# Substitutions in a minibinder against a phage head-tail connector protein

The target was the phage gp6-like head-tail connector protein from Burkholderiales.

Target sequence: MPTIKITDATAEPFALAEAKTHLRVTLVDPQNDAHIEGLITVARQAAEDRMQRTLLSTTWQLSLQAFPRGAVTLLKPRIQSVENIHYLDVEGVQQTLPANAYVLDTASEAGQLAPTPGSAWPATRPQPGAVRITYVAGYASADEIPKPIVQWIKLALTDLYVSRSRSSERPALPQDFADGLLATYEVQVL

Starting binder: MDSFDDLLDRAEEDPEVERALARAWRRYARRRPSARRALRRYARSPPGERVAGLAIYGYPFFDRGEGGRLLRREYRRLERRRR

Predicted starting complex, target first:
């Protein structure tokens, strides 16, 4: 079952003013400012999609047909917390697993969710979506995002902003920009 | 234990680290087509932006699991050989 986004981040890796400085935009224009803010979101999401990683507080839901025998691995790290776990019991009745029934391990390779020691996952009716785990992922703040990631997002923002004068129907993904501009600088070791 | 985030910081500071991680990626990608496609994209990163490319294209393979263990092992080997 897929992991789906329930609520996207409400914060971004950098503020509008910082983005305008990077783009060398000095004009104060509410419509252009709103456009740039939208492009920051697109650039952040593009980075998240490529990394399979969450940068700022985002709510995800993992759906399973049943609990596994051991720990559940939560995708889209870095994992902050589990909001709830819902499941269908063997009678087909929706239940909410109490927060004290499970433990989230956020250590270095983290995202492991296990029953509290001495306990086991409850029995469920095996079917698509019988178990639904809602959780929050992302770094605690923009300051904790590794600088190379923030730099990539700024480069993607520049590409998106420049390309708007050519076409606004489908903004180019940062990869298309990188492939087109960098073809002459390929690393020989490949 | 060094996380992939830690390795990125070290690669930002030291090009020898970045090159060692790239060599480890090439070994990991030998029989993994998706890792090879991502490596090709990383290799096209602009001058001065190679660590940014390492971050964006490397996370799916090296944040955890077998790929992560390989990269950390290669970094530790480099550190043992240095002063």
């Amino acid at each position: 079952m897929p992991t789906i986004k329930i609520t996207d981040a409400t914060a971004e890796p950098f503020a509008l003013a910082e983005a305008k400085t990077h783009l060398r935009v000095t004009l104060v224009d509410p419509q252009n400012d709103a456009h740039i803010e939208g492009l920051i979101t697109v650039a952040r999401q593009a980075a998240e999609d490529r990394m399979q990683r969450t940068l700022l507080s985002t709510t995800w839901q993992l759906s399973l047909q049943a609990f596994p025998r051991g720990a559940v691995t939560l995708l889209k790290p870095r994992i902050q917390s589990v909001e709830n776990i819902h499941y269908l019991d063997v009678e087909g009745v929706q239940q909410t697993l109490p927060a004290n029934a499970y433990v989230l391990d956020t250590a270095s390779e983290a995202g492991q969710l296990a029953p509290t020691p001495g306990s086991a996952w409850p029995a469920t009716r095996p079917q698509p979506g019988a178990v639904r785990i809602t959780y929050v992922a992302g770094y605690a703040s923009a300051d904790e995002i590794p600088k190379p990631i923030v730099q990539w997002i700024k480069l993607a923002l520049t590409d998106l902003y420049v390309s708007r004068s050519r076409s606004s129907e489908r903004p180019a993904l940062p990869q298309d920009f990188a492939d087109g501009l960098l073809a002459t600088y390929e690393v020989q070791v490949l | 234990m060094d996380s992939f985030d830690d390795l990125l910081d070290r690669a930002e500071e030291d090009p020898e680290v970045e090159r060692a991680l790239a060599r480890a990626w090439r070994r990991y990608a030998r029989r993994r087509p998706s890792a090879r496609r991502a490596l090709r994209r990383y290799a096209r990163s602009p001058p001065g932006e190679r660590v940014a490319g390492l971050a964006i294209y490397g996370y799916p393979f090296f944040d955890r699991g077998e790929g992560g263990r390989l990269l950390r092992r290669e970094y530790r080997r480099l550190e043992r050989r240095r002063r």

All structures and binding effects here were computed rather than measured, and may be mistaken.

## 1. E49->K/I56->V/D63->E

Binder E49 touched target Q151 and L155, I56 nestled among target A47, R50, M51, I149 and W152, and D63 formed a salt bridge with target R53. The mutant showed greatly reduced predicted binding compared with the starting baseline.

No reliable pose emerged. Shortening I56 may have left a cavity, but its effect was not isolated.

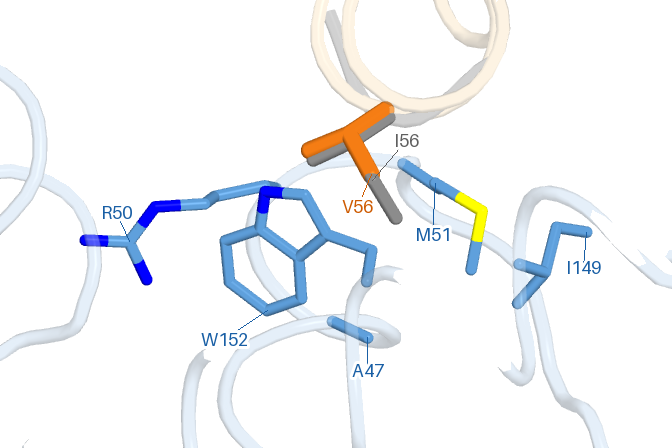
I56->V overlaid on the baseline pose near target M51, I149 and W152, with the old side chain gray, the new orange and target residues blue. In every panel, a dashed line is a polar contact in that particular model; the description keeps to bonds found in a majority of the models.

## 2. R50->F/I56->L

Binder R50 had no lasting contact, while I56 filled the patch around target M51. This mutant was predicted to bind far more loosely than the baseline.

It could not be placed with confidence. Both I56 replacements had now accompanied losses, suggesting that the patch preferred isoleucine's shape.

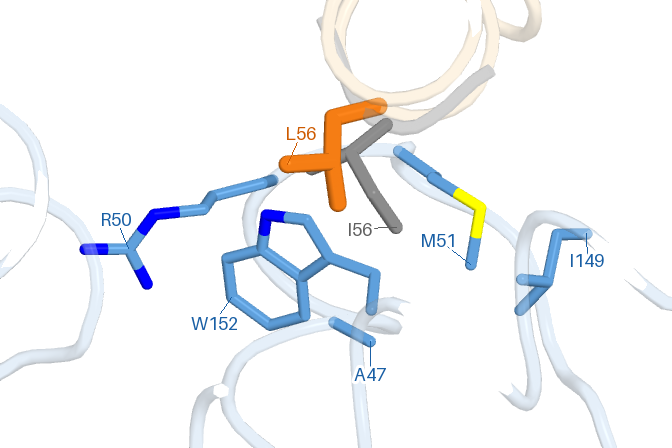
I56->L overlaid on the baseline pose among target A47, R50, M51, I149 and W152.

## 3. R44->D/R64->E/R72->G

Binder R44 paired with target D179 and E186, R64 hydrogen-bonded to the backbone of target A110, and R72 had no steady partner. Relative to the baseline, these substitutions made a much poorer predicted binder.

The pose was uncertain, though binder D44 plausibly repelled the two acids that arginine had attracted.

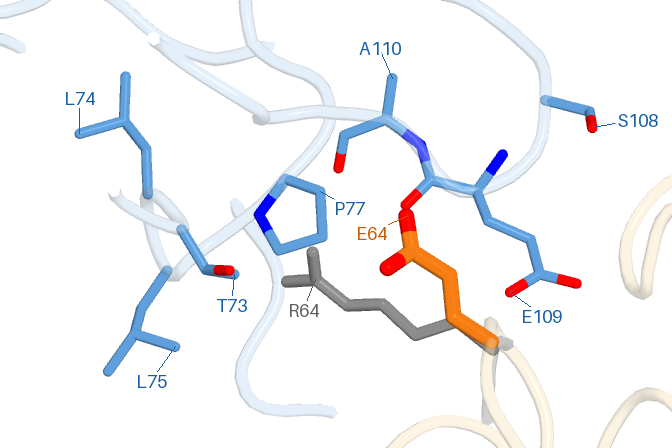
R64->E overlaid on the baseline pose near target S108, E109 and A110.

## 4. R41->L/P47->Y/D63->E

Of these binder residues, only D63 had a steady partner, target R53. The mutant was modelled to engage the target far less strongly than the baseline did.

There was no dependable pose. The longer glutamate may have spoiled the salt bridge, or losing proline may have loosened a binder loop.

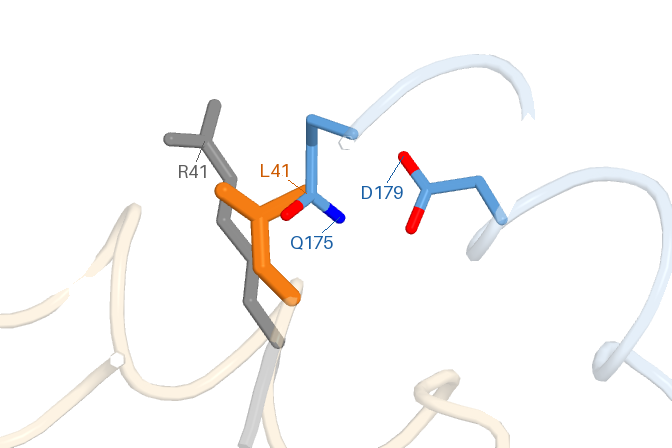
R41->L overlaid on the baseline pose near target Q175 and D179.

## 5. Y57->D/G68->R

Binder Y57, on helix 4, rested against target R50, while G68, on helix 5, made no lasting contact. With these substitutions, the predicted grip tightened greatly.

Binder D57 formed a salt bridge with target R50, a likely but unisolated source of the gain, as R68 had no steady partner. The pose shifted, bringing binder L8 onto target P146 and P148 and separating binder E49 from target Q151. This mutant became the baseline.

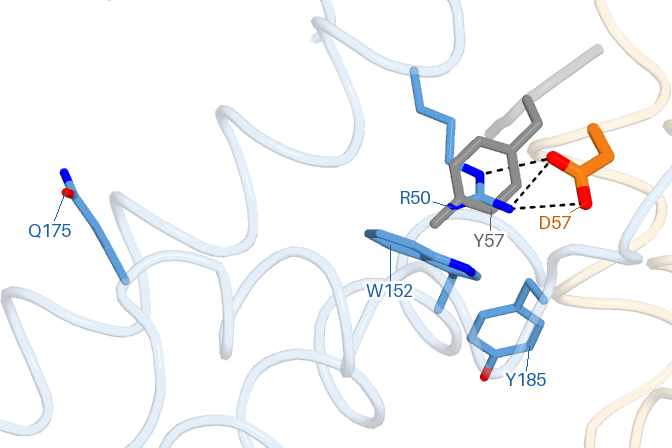
Y57->D with target R50, W152, Q175 and Y185.

## 6. E12->D/V51->P/D63->E

Binder E12 and V51 both lay against target P148, and D63 paired with target R53. Grafting these substitutions onto the baseline sharply loosened its predicted grip.

The binder adopted a different pose, with D12 and P51 out of contact and E63 paired with target R170. Proline may have distorted helix 4, though every mutant carrying D63->E had fared badly.

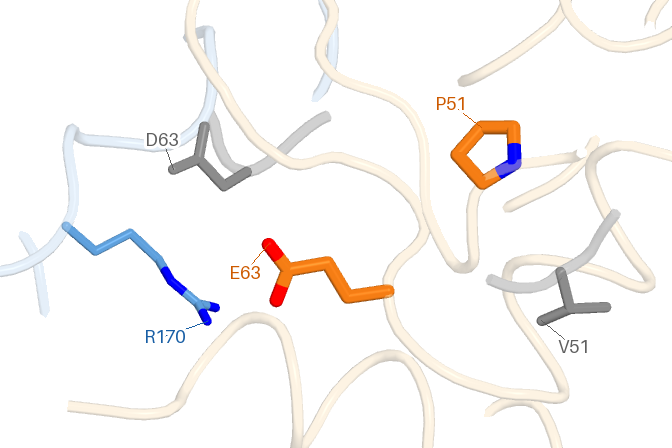
D63->E/V51->P near target R170, with the old binder overlaid on the new pose.

## 7. L21->V/G53->F/R77->E

Binder G53, on helix 4, only grazed target W152, and L21 and R77 had no steady contacts. The mutant showed improved predicted binding and became the baseline.

Binder F53 packed against target W152, and binder P60 settled onto target M51, although D9 left target P146. An aromatic ring covering the tryptophan was the likeliest explanation, since the other two new residues made no lasting contact.

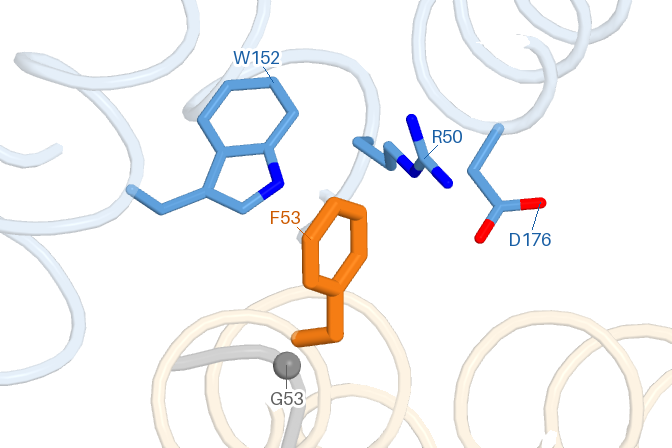
G53->F with target R50, W152 and D176.

## 8. D9->M/A52->I/Y59->M

On the binder, D9 brushed target P146 through P148, A52 sat against target Q151 and W152, and Y59 touched target M51, R53 and I149. Predicted binding was far looser than the baseline's.

Binder I52 kept its neighbors, but M9 lost contact, M59 missed target I149, and E49 left target L155. Crowding at 52 or losing the ring at 59 could have been responsible.

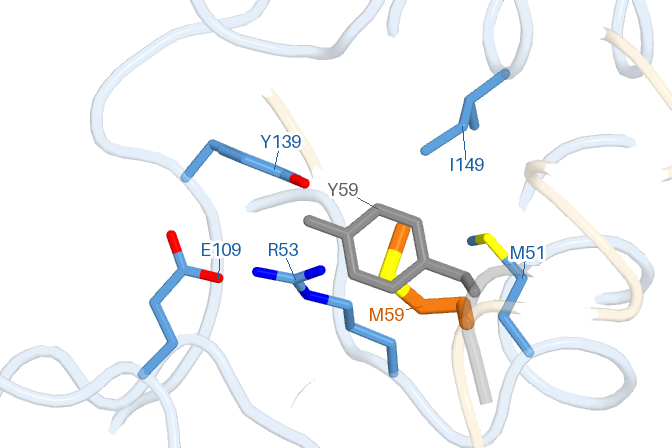
Y59->M with target M51, R53, Y139 and I149.

## 9. S3->G/A52->L

Binder S3 skimmed target E109, while A52 touched target Q151 and W152. Relative to the baseline, this pair made a much poorer predicted binder.

Binder L52 also reached target P148 and L155, but V51 came off target P148 and G3 made no steady contact. Despite touching more, leucine probably wedged apart surfaces that alanine allowed to meet.

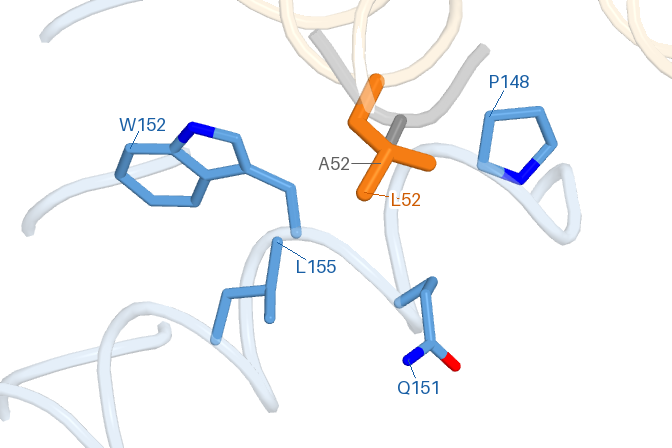
A52->L with target P148, Q151, W152 and L155.

## 10. E12->V/W25->F/F62->L

Binder E12, on helix 1, leaned on target P148, whereas W25 and F62 had no steady partners. The mutant was predicted to engage the target more strongly than the baseline did, and replaced it.

Binder V12 kept that contact, D9 regained target P146, and binder Y59 gained a hydrogen bond to target Y139. Valine presumably suited the nonpolar proline ring better than an acid, although the other substitutions could have helped by repacking the binder.

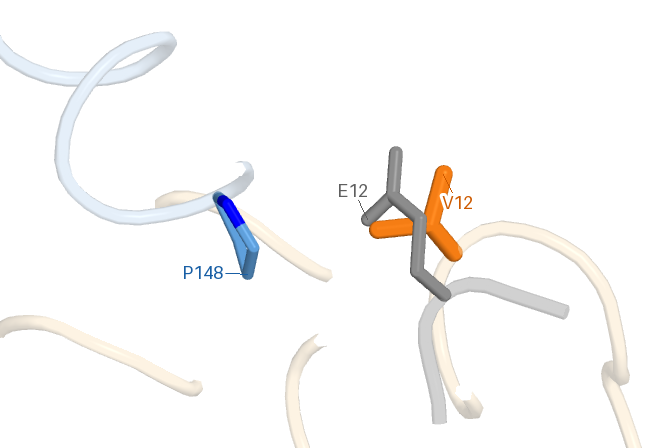
E12->V beside target P148.

## 11. D5->E/R50->H

Binder D5 hydrogen-bonded to target Y139 and packed against it and P146, while binder R50 had no lasting contact. After these substitutions, the predicted grip stayed about as it was, and the baseline was kept.

Binder E5 preserved those interactions, suggesting room for either acid, although D9 lost its hold on target P146 and the K147 backbone.

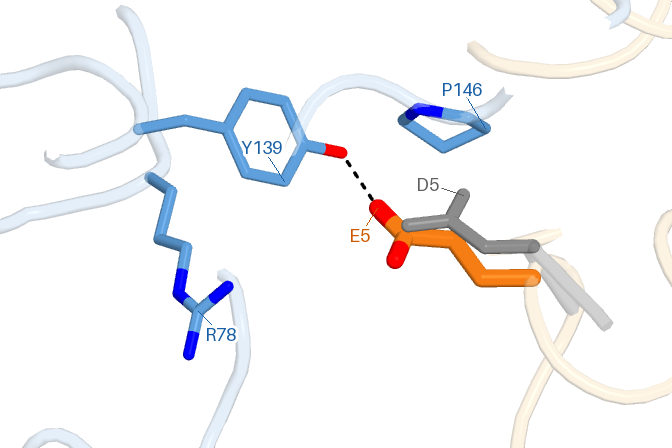
D5->E with target R78, Y139 and P146.

## 12. R44->I/P60->I

Binder R44 no longer had a steady partner, and P60 touched target M51. Grafting on both isoleucines left the predicted grip essentially unchanged, so neither was carried forward.

In a shifted pose, binder I60 touched target M51 and Q52, and F53 reached target L155. Binder I56 lost target I149 and Y59 lost its hydrogen bond, so gains and losses may have cancelled.

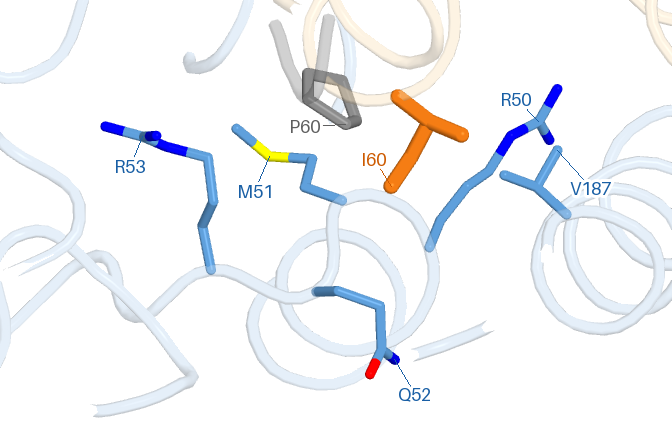
P60->I with target M51, Q52 and R53.

## 13. P46->E/R50->E/A52->E

Binder P46 and R50 lacked steady contacts, while A52 lay against target Q151 and W152. The mutant showed greatly reduced predicted binding compared with the baseline.

It took a different pose, with none of the new glutamates holding the target. As with isoleucine and leucine, position 52 seemed short of room, and burying a charge would have added to the cost.

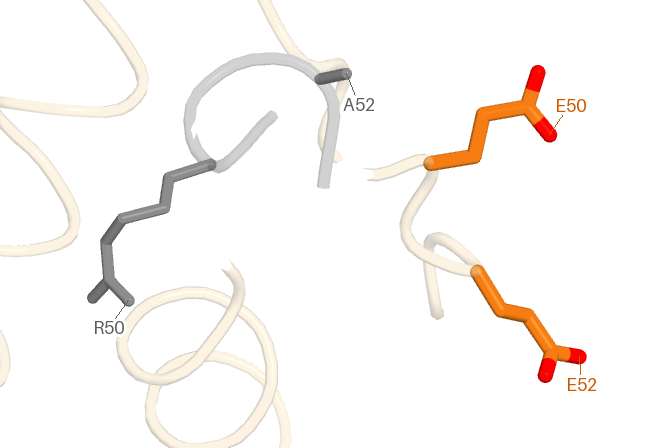
Binder substitutions A52->E/R50->E, with the old binder overlaid on the new pose.

## 14. E49->S/F53->L/R68->I

Binder E49 touched target L155, F53 covered target W152, and R68 by now formed a salt bridge with target E109. The mutant was expected to bind far more loosely than the baseline.

All three replacements made only glancing contacts, and binder P60 left target M51 as the pose shifted. Lost aromatic packing and the missing charge pair probably both mattered.

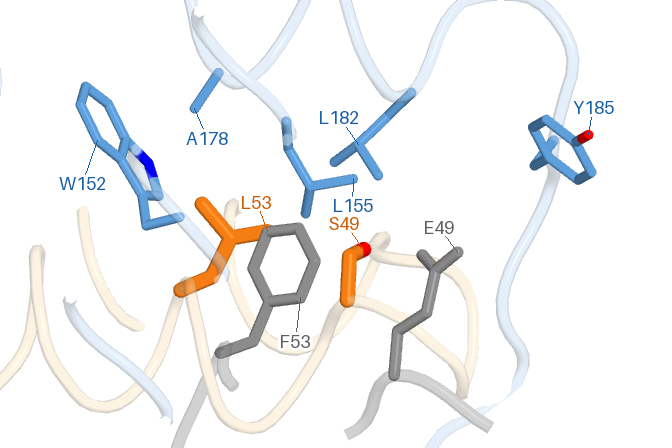
F53->L/E49->S with target W152, L155 and L182.

## 15. F53->T/Y59->F/D63->H

Binder F53 covered target W152, and D63 paired with target R53. Binder Y59 touched target M51, R53 and I149 and hydrogen-bonded to target Y139. Relative to the baseline, these substitutions made a poorer predicted binder.

The pose shifted, and binder T53 scarcely reached target W152. Lacking a hydroxyl, F59 lost the hydrogen bond and traded target I149 for P77 and E109. Binder H63 lay against target E109, while D5 took over the salt bridge, close to that same acid. Any of these changes could have contributed.

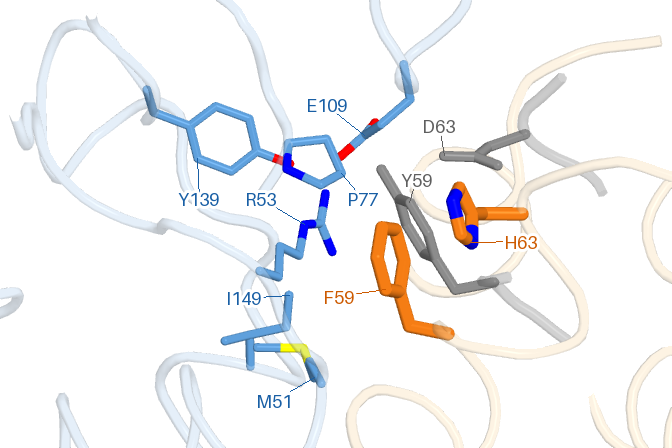
Y59->F/D63->H with target M51, R53, P77, E109 and Y139.

## What the predictions favored

The best design was mutant 10, predicted to bind far better than the start, with a confidently modelled interface. It carried E12->V/L21->V/W25->F/G53->F/Y57->D/F62->L/G68->R/R77->E.

Final binder: MDSFDDLLDRAVEDPEVERAVARAFRRYARRRPSARRALRRYARSPPGERVAFLAIDGYPFLDRGEGRRLLRREYRELERRRR

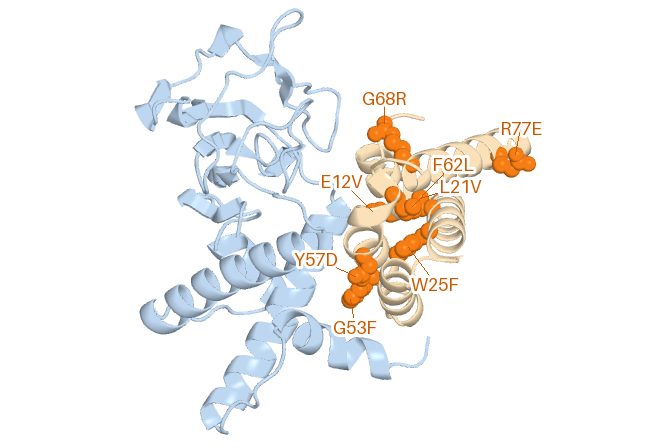
The final complex, with the target pale blue, the binder pale orange and substituted side chains as orange spheres.

Because substitutions came in groups, individual preferences remained inferences. Binder helix 4 carried most of the interface. There the predictions favored a small alanine at 52 and an aromatic at 53 against target W152, isoleucine at 56 in the patch around target M51, and tyrosine at 59 reaching target Y139.

Around that core, they favored complementary charges: binder D57 and D63 facing target R50 and R53, and binder R68 facing target E109. Target P148 suited nonpolar partners such as binder V12 and V51, while binder position 5 accepted either acid beside target Y139.

The predictions argued against enlarging binder A52, reshaping I56, removing the rings at 53 or 59, putting proline at 51, or replacing D63, even with glutamate.